# Variants of a minibinder against rat metalloproteinase inhibitor 4

Our target was rat metalloproteinase inhibitor 4, a protein that restrains matrix metalloproteinases. Its site combined loops, strands and short helices, with hydrophobic side chains set among polar ones.

The target sequence: CSCAPAHPQQHVCHSALVIRAKISSEKVVPASEDPADTQKMIRYEIKQIKMFKGFEKAKDIQYVYTPFDSSLCGVKLETNSQKQYLLTGQILSDGKVFIHLCNYIEPWEDLSLVQRESLNHHYHQNCGCQITTCYAVPCTISAPDECLWTDWLLERKLYGYQAQHYVCMKHVDGICSWYRGHLHLRKEYVDIVQP

The starting binder, a helical design of 72 residues: MSLVEEFAEIVADDPAGQELFDKILERLGLSPDLTPQQAYLVSQYFVIFTEDDEFRERYMKLNYKLKKKVLQ

Predicted complex (target, then binder):
């Protein structure tokens, strides 16, 4: 299983569902009702603590599904514990909530304060901005709504300072820029737009 | 005065600026004679890593102006 890197904001924007939950139990189930289909899934029973995105699709999610086989990007979650997770995922055509290793799935305790706060509004509100991953120099800005994600370039890790503490935000003039997430985020946003 | 020159002036005013500048340029393999595109990229790191709020704000404003310049 291999995943294209994406900034947490991109994960939120591209996912159908973004929730905070505990995992109650797990059960191995058939992937479909077709008896010729030998694929298996893990069905996780969850207790939803908060939904950040997906209200129009599902109001109270009881189950999430992932491939049983790790070669198909199955996700292993701790069950029957106090551990809380941020889950991002999609809704399959049959209505099942589906997650895999390439989604943004993290223990809640590993998220920064900025990430936790940005999940409420800022990530979702700024899906009109484009985030481009820089792997090497040259890395050039090419559009007003583009932010360059450079954590890998300088820090050699996916989730560096930009992933942990910054949001790519669109200003009133249509230009996107990185802003440090904070309780005073709106003030920094206004100050930057007024050069 | 060019925006690249304006960037250099902020770096010169910032007590920590030159050390950070040298580290970033070494890491990226860049010469100090930056193009506007390169100055945009480098100034973004200054926004990220500058600890002093007043200098960070100056770099943020410059980075924004550089973005407009390079997209013309």
């Amino acid at each position: 299983c291999s995943c294209a890197p994406a900034h947490p904001q991109q994960h939120v924007c591209h996912s159908a569902l973004v929730i905070r939950a505990k995992i109650s139990s797990e059960k191995v189930v058939p992937a479909s009702e077709d008896p010729a289909d030998t694929q298996k899934m893990i069905r996780y029973e969850i207790k939803q603590i908060k939904m950040f995105k997906g209200f129009e699709k599902a109001k109270d999610i009881q189950y999430v599904y992932t491939p049983f086989d790790s070669s198909l990007c199955g996700v292993k979650l701790e069950t029957n514990s106090q551990k809380q997770y941020l889950l991002t995922g999609q809704i399959l055509s049959d209505g099942k909530v589906f997650i895999h290793l390439c989604n943004y799935i993290e223990p809640w305790e590993d998220l920064s304060l900025v990430q936790r706060e940005s999940l409420n509004h800022h990530y979702h509100q700024n899906c009109g901005c484009q985030i481009t991953t820089c792997y090497a120099v040259p890395c050039t800005i090419s559009a007003p709504d583009e932010c360059l994600w450079t954590d890998w370039l300088l820090e050699r890790k996916l989730y560096g300072y930009q992933a942990q503490h910054y949001v790519c935000m669109k200003h009133v003039d249509g230009i996107c820029s990185w802003y440090r997430g904070h309780l005073h985020l709106r003030k920094e946003y206004v100050d930057i737009v007024q050069p | 005065m060019s925006l690249v020159e304006e960037f250099a002036e902020i770096v010169a005013d910032d007590p920590a600026g030159q050390e950070l500048f040298d580290k970033i340029l070494e890491r990226l393999g860049l010469s100090p004679d930056l193009t506007p595109q390169q100055a945009y990229l480098v100034s973004q790191y200054f926004v990220i890593f500058t600890e002093d709020d007043e200098f960070r704000e100056r770099y943020m404003k410059l980075n924004y102006k550089l973005k407009k310049k390079v997209l013309q």

All the structures and effects here came from a prediction model, and real binding may differ.

At the outset, binder helix 2 lay against target V137, L153 and L154. Helix 3 ran from target I141 past L148 to Y161, and helix 4 reached target P144, D173 and I175. Each mutant was made from, and compared with, the best binder so far, which I will call the incumbent. Mutations were carried forward only when their mutant took its place.

1. We begin with D13K+Q37S. D13 had no steady partner, while Q37 touched target T140 and hydrogen-bonded to the I141 backbone. Predicted binding was essentially unchanged. S37 bonded to target T140, so one polar contact may have substituted for another.

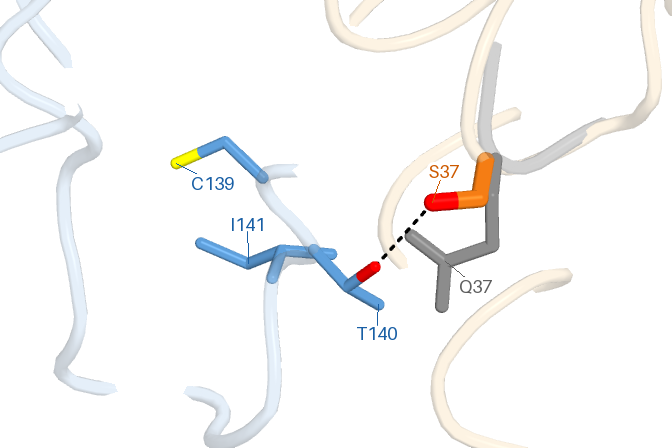
Q37S beside target C139, T140 and I141, with the old side chain gray, the new one orange and target residues blue. Throughout, dashed lines are the polar contacts of just the one model drawn; the text counts only contacts that most of the models share.

2. In Y40F+L62I, the tyrosine had rested against target I141 and L148, and L62 had no steady contact. The calculation favored this mutant, and it became the incumbent. F40 kept both partners, I62 stayed off the target, and binder Y64 added contact with target H171. A ring without a hydroxyl might suit that hydrophobic patch, but neither mutation was tested alone.

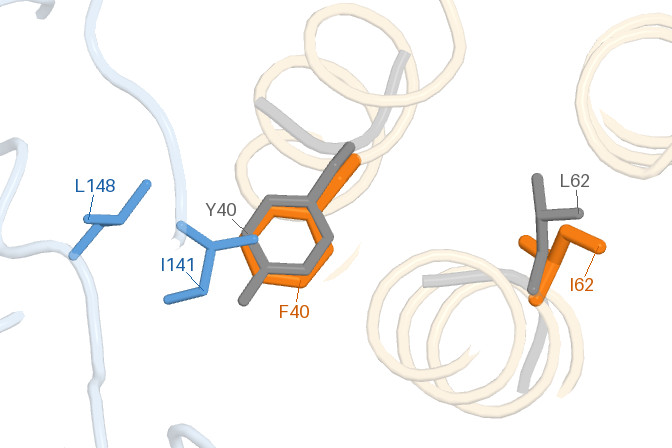
Y40F+L62I, with target I141 and L148.

3. Y45L+Y64R replaced two tyrosines: Y45 touched target T150 and L154, while Y64 touched target H171, I175 and I192 and hydrogen-bonded to D173. The model rated the mutant about level with the incumbent. L45 kept both partners, suggesting that a ring was unnecessary there. R64 only grazed target S177 and Y179, a loss perhaps offset by new contacts elsewhere.

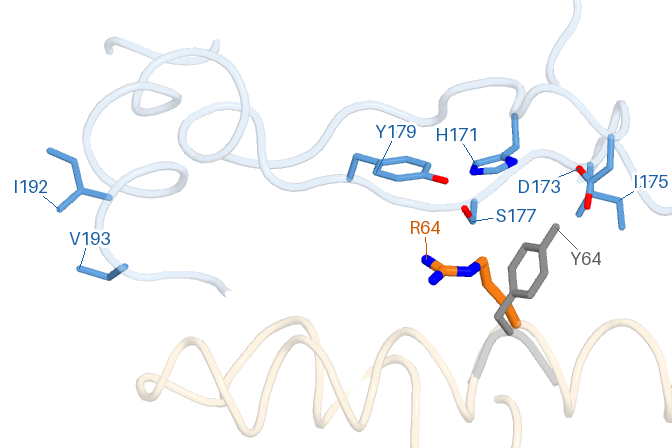
Y64R among target H171, D173, I175, S177 and Y179.

4. Next came P36D+Y45I. P36 had no steady partner, and Y45 still lay against target T150 and L154. Predicted binding was stronger, and both mutations were kept. I45 touched only target L154, D36 made no lasting contact, and binder Q44 lost its hydrogen bond to target T150. These contacts did not explain the gain.

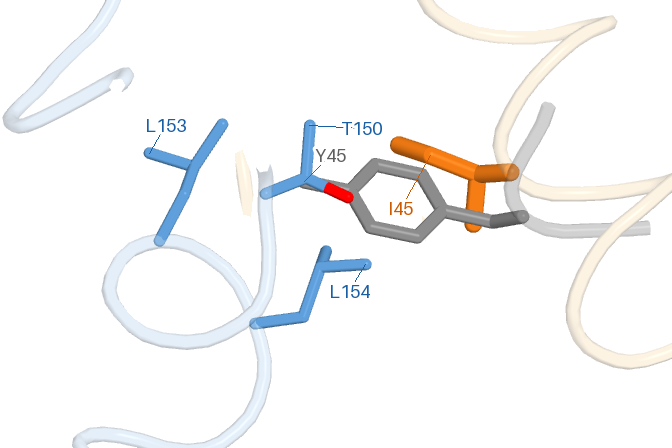
Y45I beside target T150, L153 and L154.

5. Consider Q44I+F49I. Q44 hydrogen-bonded to the backbone of target L148 and touched W178, while F49 lay against target L154 and Y161. By the model, this mutant was far less likely to bind, and it could not be placed reliably on the target. An isoleucine side chain cannot form the glutamine's hydrogen bond, a plausible cause, though F49I may have contributed.

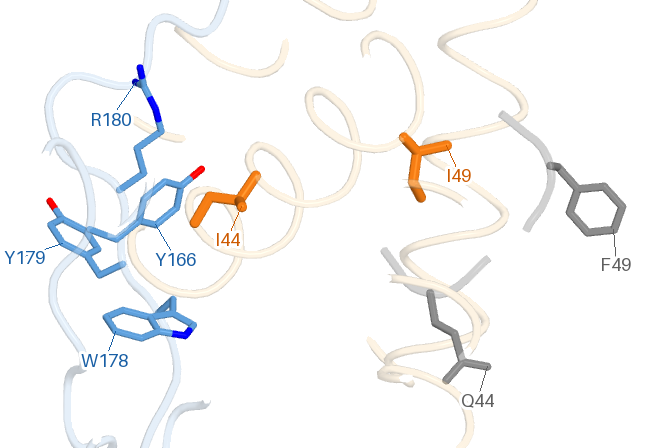
Q44I+F49I with target Y166, W178, Y179 and R180, the incumbent overlaid on the mutant's pose.

6. F49A+M60Y removed the ring beside target L154 and Y161 and replaced a methionine touching target Y179. Predicted binding stayed about the same. A49 lost contact, whereas Y60 hydrogen-bonded to target S177 and Y179 and reached Y189 and V193. Binder E51 also formed a salt bridge with target R180. Either F49 mattered little, or the gains covered its loss.

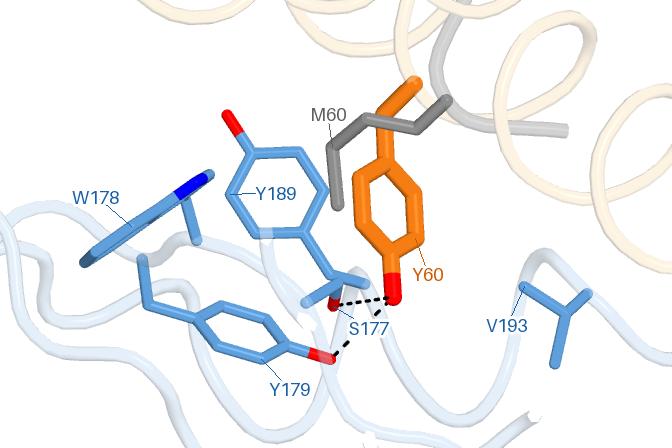
M60Y among target S177, Y179, Y189 and V193.

7. F40Y+Q44N restored the hydroxyl beside target I141 and L148 and shortened the side chain that met the target's L148 backbone and W178. The calculation had no clear preference. Y40 kept the same partners, N44 only brushed its neighbors, and binder L41 gained contact with target L153. Evidently the backbone bond could be spared, at least with a small amide in place.

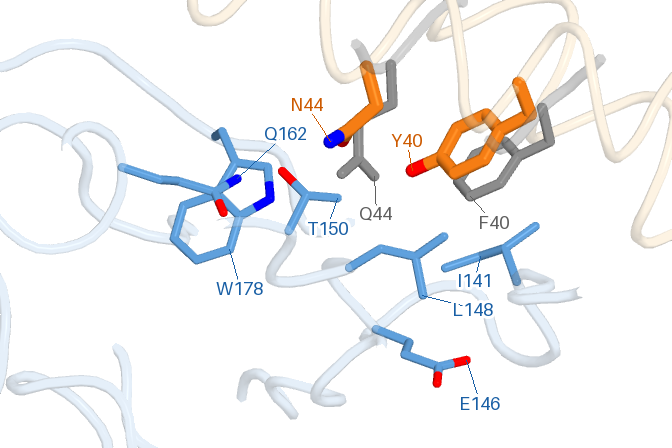
F40Y+Q44N, with target I141, L148, T150, Q162 and W178.

8. Q44F+I48L changed that same glutamine, along with an isoleucine touching target Y161 and Q162. Predicted binding was far weaker, and no trustworthy arrangement of the complex emerged. Both hydrophobic replacements of Q44 had now appeared in sharply disfavored mutants, while asparagine was tolerated. That suggested a need for a polar side chain, although each came with a second mutation.

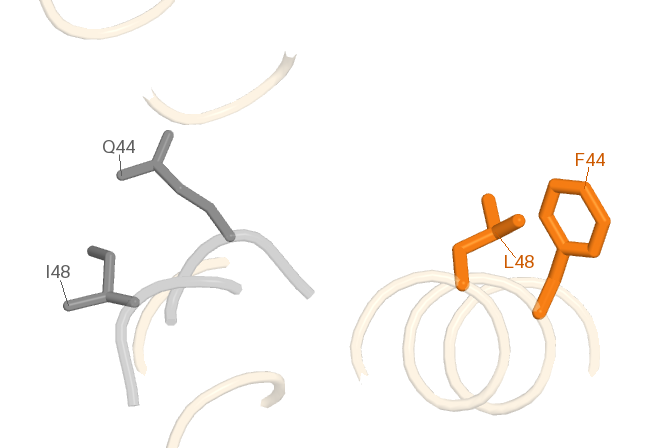
Q44F+I48L, with the incumbent overlaid on the mutant's pose.

9. In I48T+F49R, I48 had touched target Y161 and Q162, and F49 target L154 and Y161. The mutant was neither favored nor disfavored. T48 met target Q162 and Y166, R49 formed a salt bridge with target E155, and binder E51 and D53 paired with target R180. Charge pairing may have made up for lost hydrophobic contact.

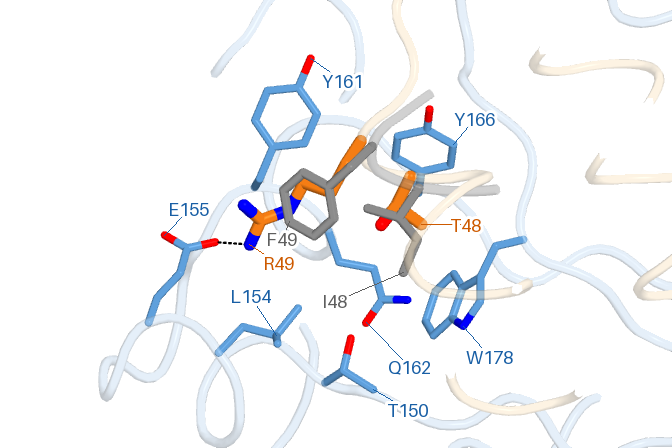
I48T+F49R, with target L154, E155, Y161, Q162 and Y166.

10. L28A+M60W shrank a leucine lying against target V137 and L153 and enlarged the methionine at target Y179. Predicted binding hardly moved. A28 retained only target L153, while binder L30 took up V137. W60 spread across target H171, Y179, Y189, I192 and V193, so either its broader contact added little or the smaller residue at 28 cancelled the benefit.

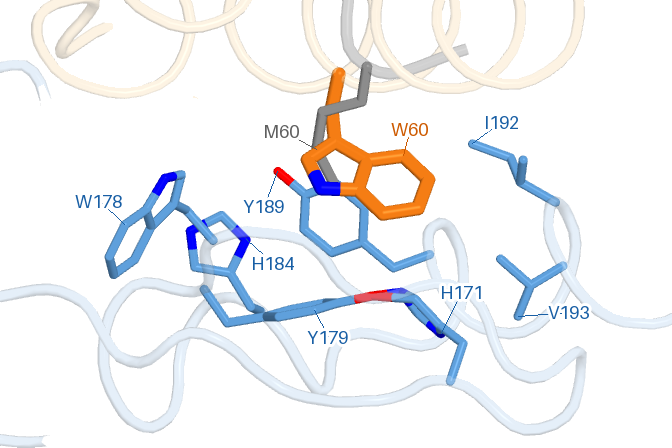
M60W among target H171, Y179, Y189, I192 and V193.

11. I48M+Y64R altered the isoleucine at target Y161 and Q162 and the tyrosine at target D173 and I175. By the model, binding was about as likely as before. M48 kept its partners and added target Y166. This time R64 formed a salt bridge with target D173 and hydrogen bonds to S177 and Y179, plausibly standing in for the tyrosine.

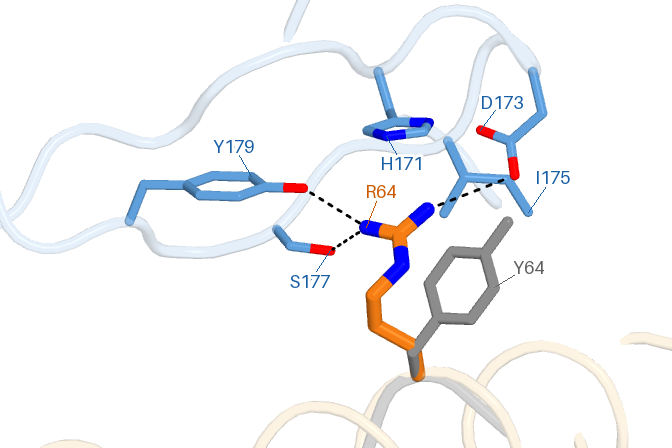
Y64R beside target H171, D173, S177 and Y179.

12. In R56H+E57R, the original arginine had sat near another positive charge, target R180, and E57 had no steady partner. Predicted binding was slightly improved, making this the incumbent. H56 rested against target Y166 and R180, R57 found no steady partner either, and binder D53 formed a salt bridge with target R180. Relief of charge repulsion was a likely reason, though the mutations were not separated.

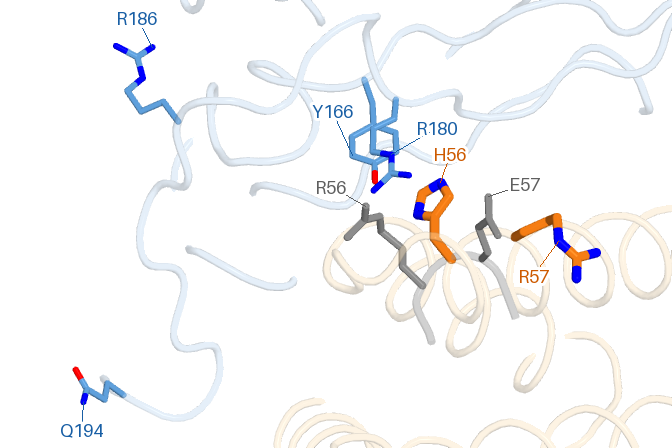
R56H+E57R, with target Y166, R180, R186 and Q194.

13. Now take R27F+V47I. R27 hydrogen-bonded to the backbone of target L154, close to the target's positive R156, and V47 bonded through its own backbone to target Y166. The calculation showed little difference. F27 lay against target L154, apparently trading a polar contact for a hydrophobic one. I47 kept the backbone bond, which did not involve its side chain.

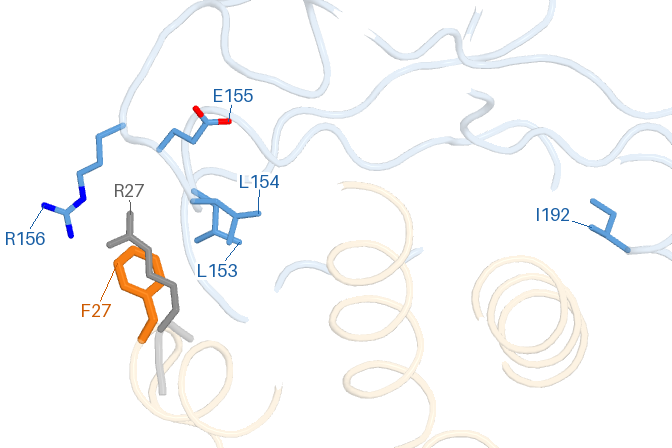
R27F beside target L153, L154, E155 and R156.

14. Y64T+V70Y replaced the tyrosine that touched target H171 and I175 and bonded to D173, plus a valine that skimmed target I141. Predicted binding was reduced. Y70 touched target I141 and bonded to its backbone, but binder Q37 lost its own bond there, and T64 scarcely reached target S177. Threonine may have been too short, although arginine had once lost similar contacts without a net penalty, so V70Y may share the blame.

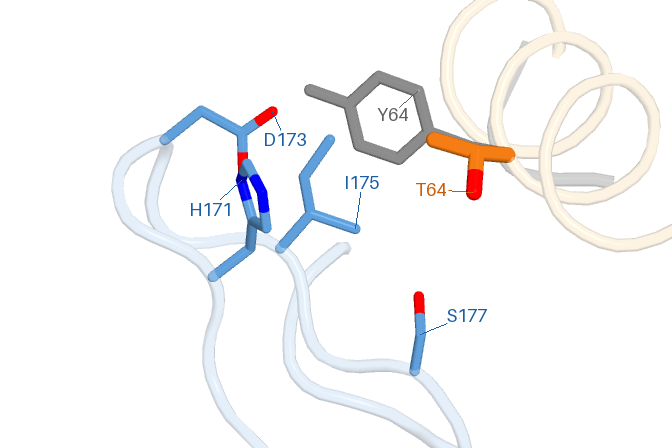
Y64T with target H171, D173, I175 and S177.

15. F40Y+Y64H changed the ring at target I141 and L148 and the ring at target H171, D173 and I175. Predicted binding was about unchanged. Y40 held both partners, while H64 kept the bond to target D173 and touched I175 and I192. A smaller polar ring seemed able to do the tyrosine's job.

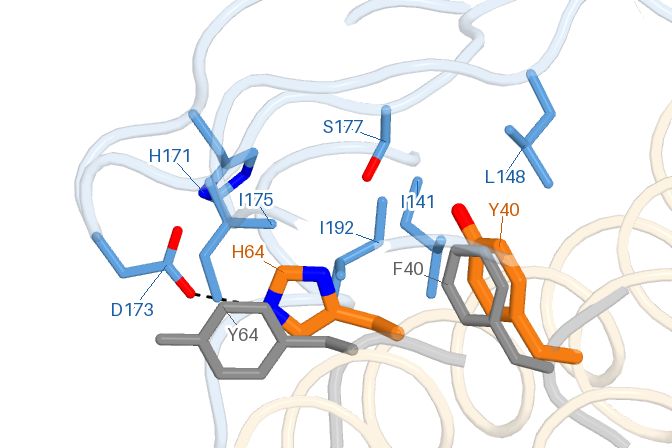
F40Y+Y64H, with target I141, L148, D173, I175 and I192.

The best design overall was mutant 12, carrying P36D+Y40F+Y45I+R56H+E57R+L62I. Its predicted binding was far stronger than that of the starting binder, and its interface was modelled with confidence.

Its sequence: MSLVEEFAEIVADDPAGQELFDKILERLGLSPDLTDQQAFLVSQIFVIFTEDDEFHRRYMKINYKLKKKVLQ

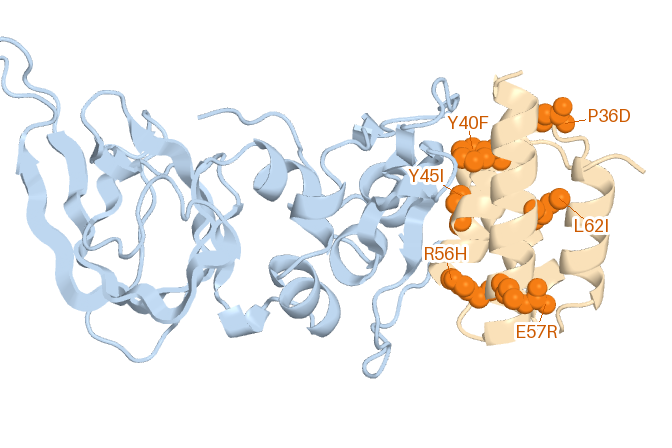
The final complex, with the target pale blue, the binder pale orange and side chains that differ from the start as orange spheres.

So what did the predictions favor? On binder helix 3, they favored an aromatic ring at 40 against target I141 and L148, with no clear case for phenylalanine over tyrosine, and a hydrophobic residue at 45 against target L154. At 44 they favored a polar amide near target L148 and W178. Positions 48 and 49 were hydrophobic in the best design but accepted polar replacements when new salt bridges formed.

On helix 4, the favored design placed histidine at 56 and aspartate at 53 beside target R180. Position 60 accepted large side chains against target Y179, and 64 accepted tyrosine, histidine or arginine, all able to reach out and hydrogen-bond. Binder K67, bonded to the backbones of target P144, E146 and C176, and binder L71, against the target's S142 to P144 loop, also carried the interface but were never varied.

The predictions argued most strongly against a hydrophobic residue at 44, and more tentatively against a short side chain at 64 paired with a bulky one at 70, or a positive charge at 56 facing target R180.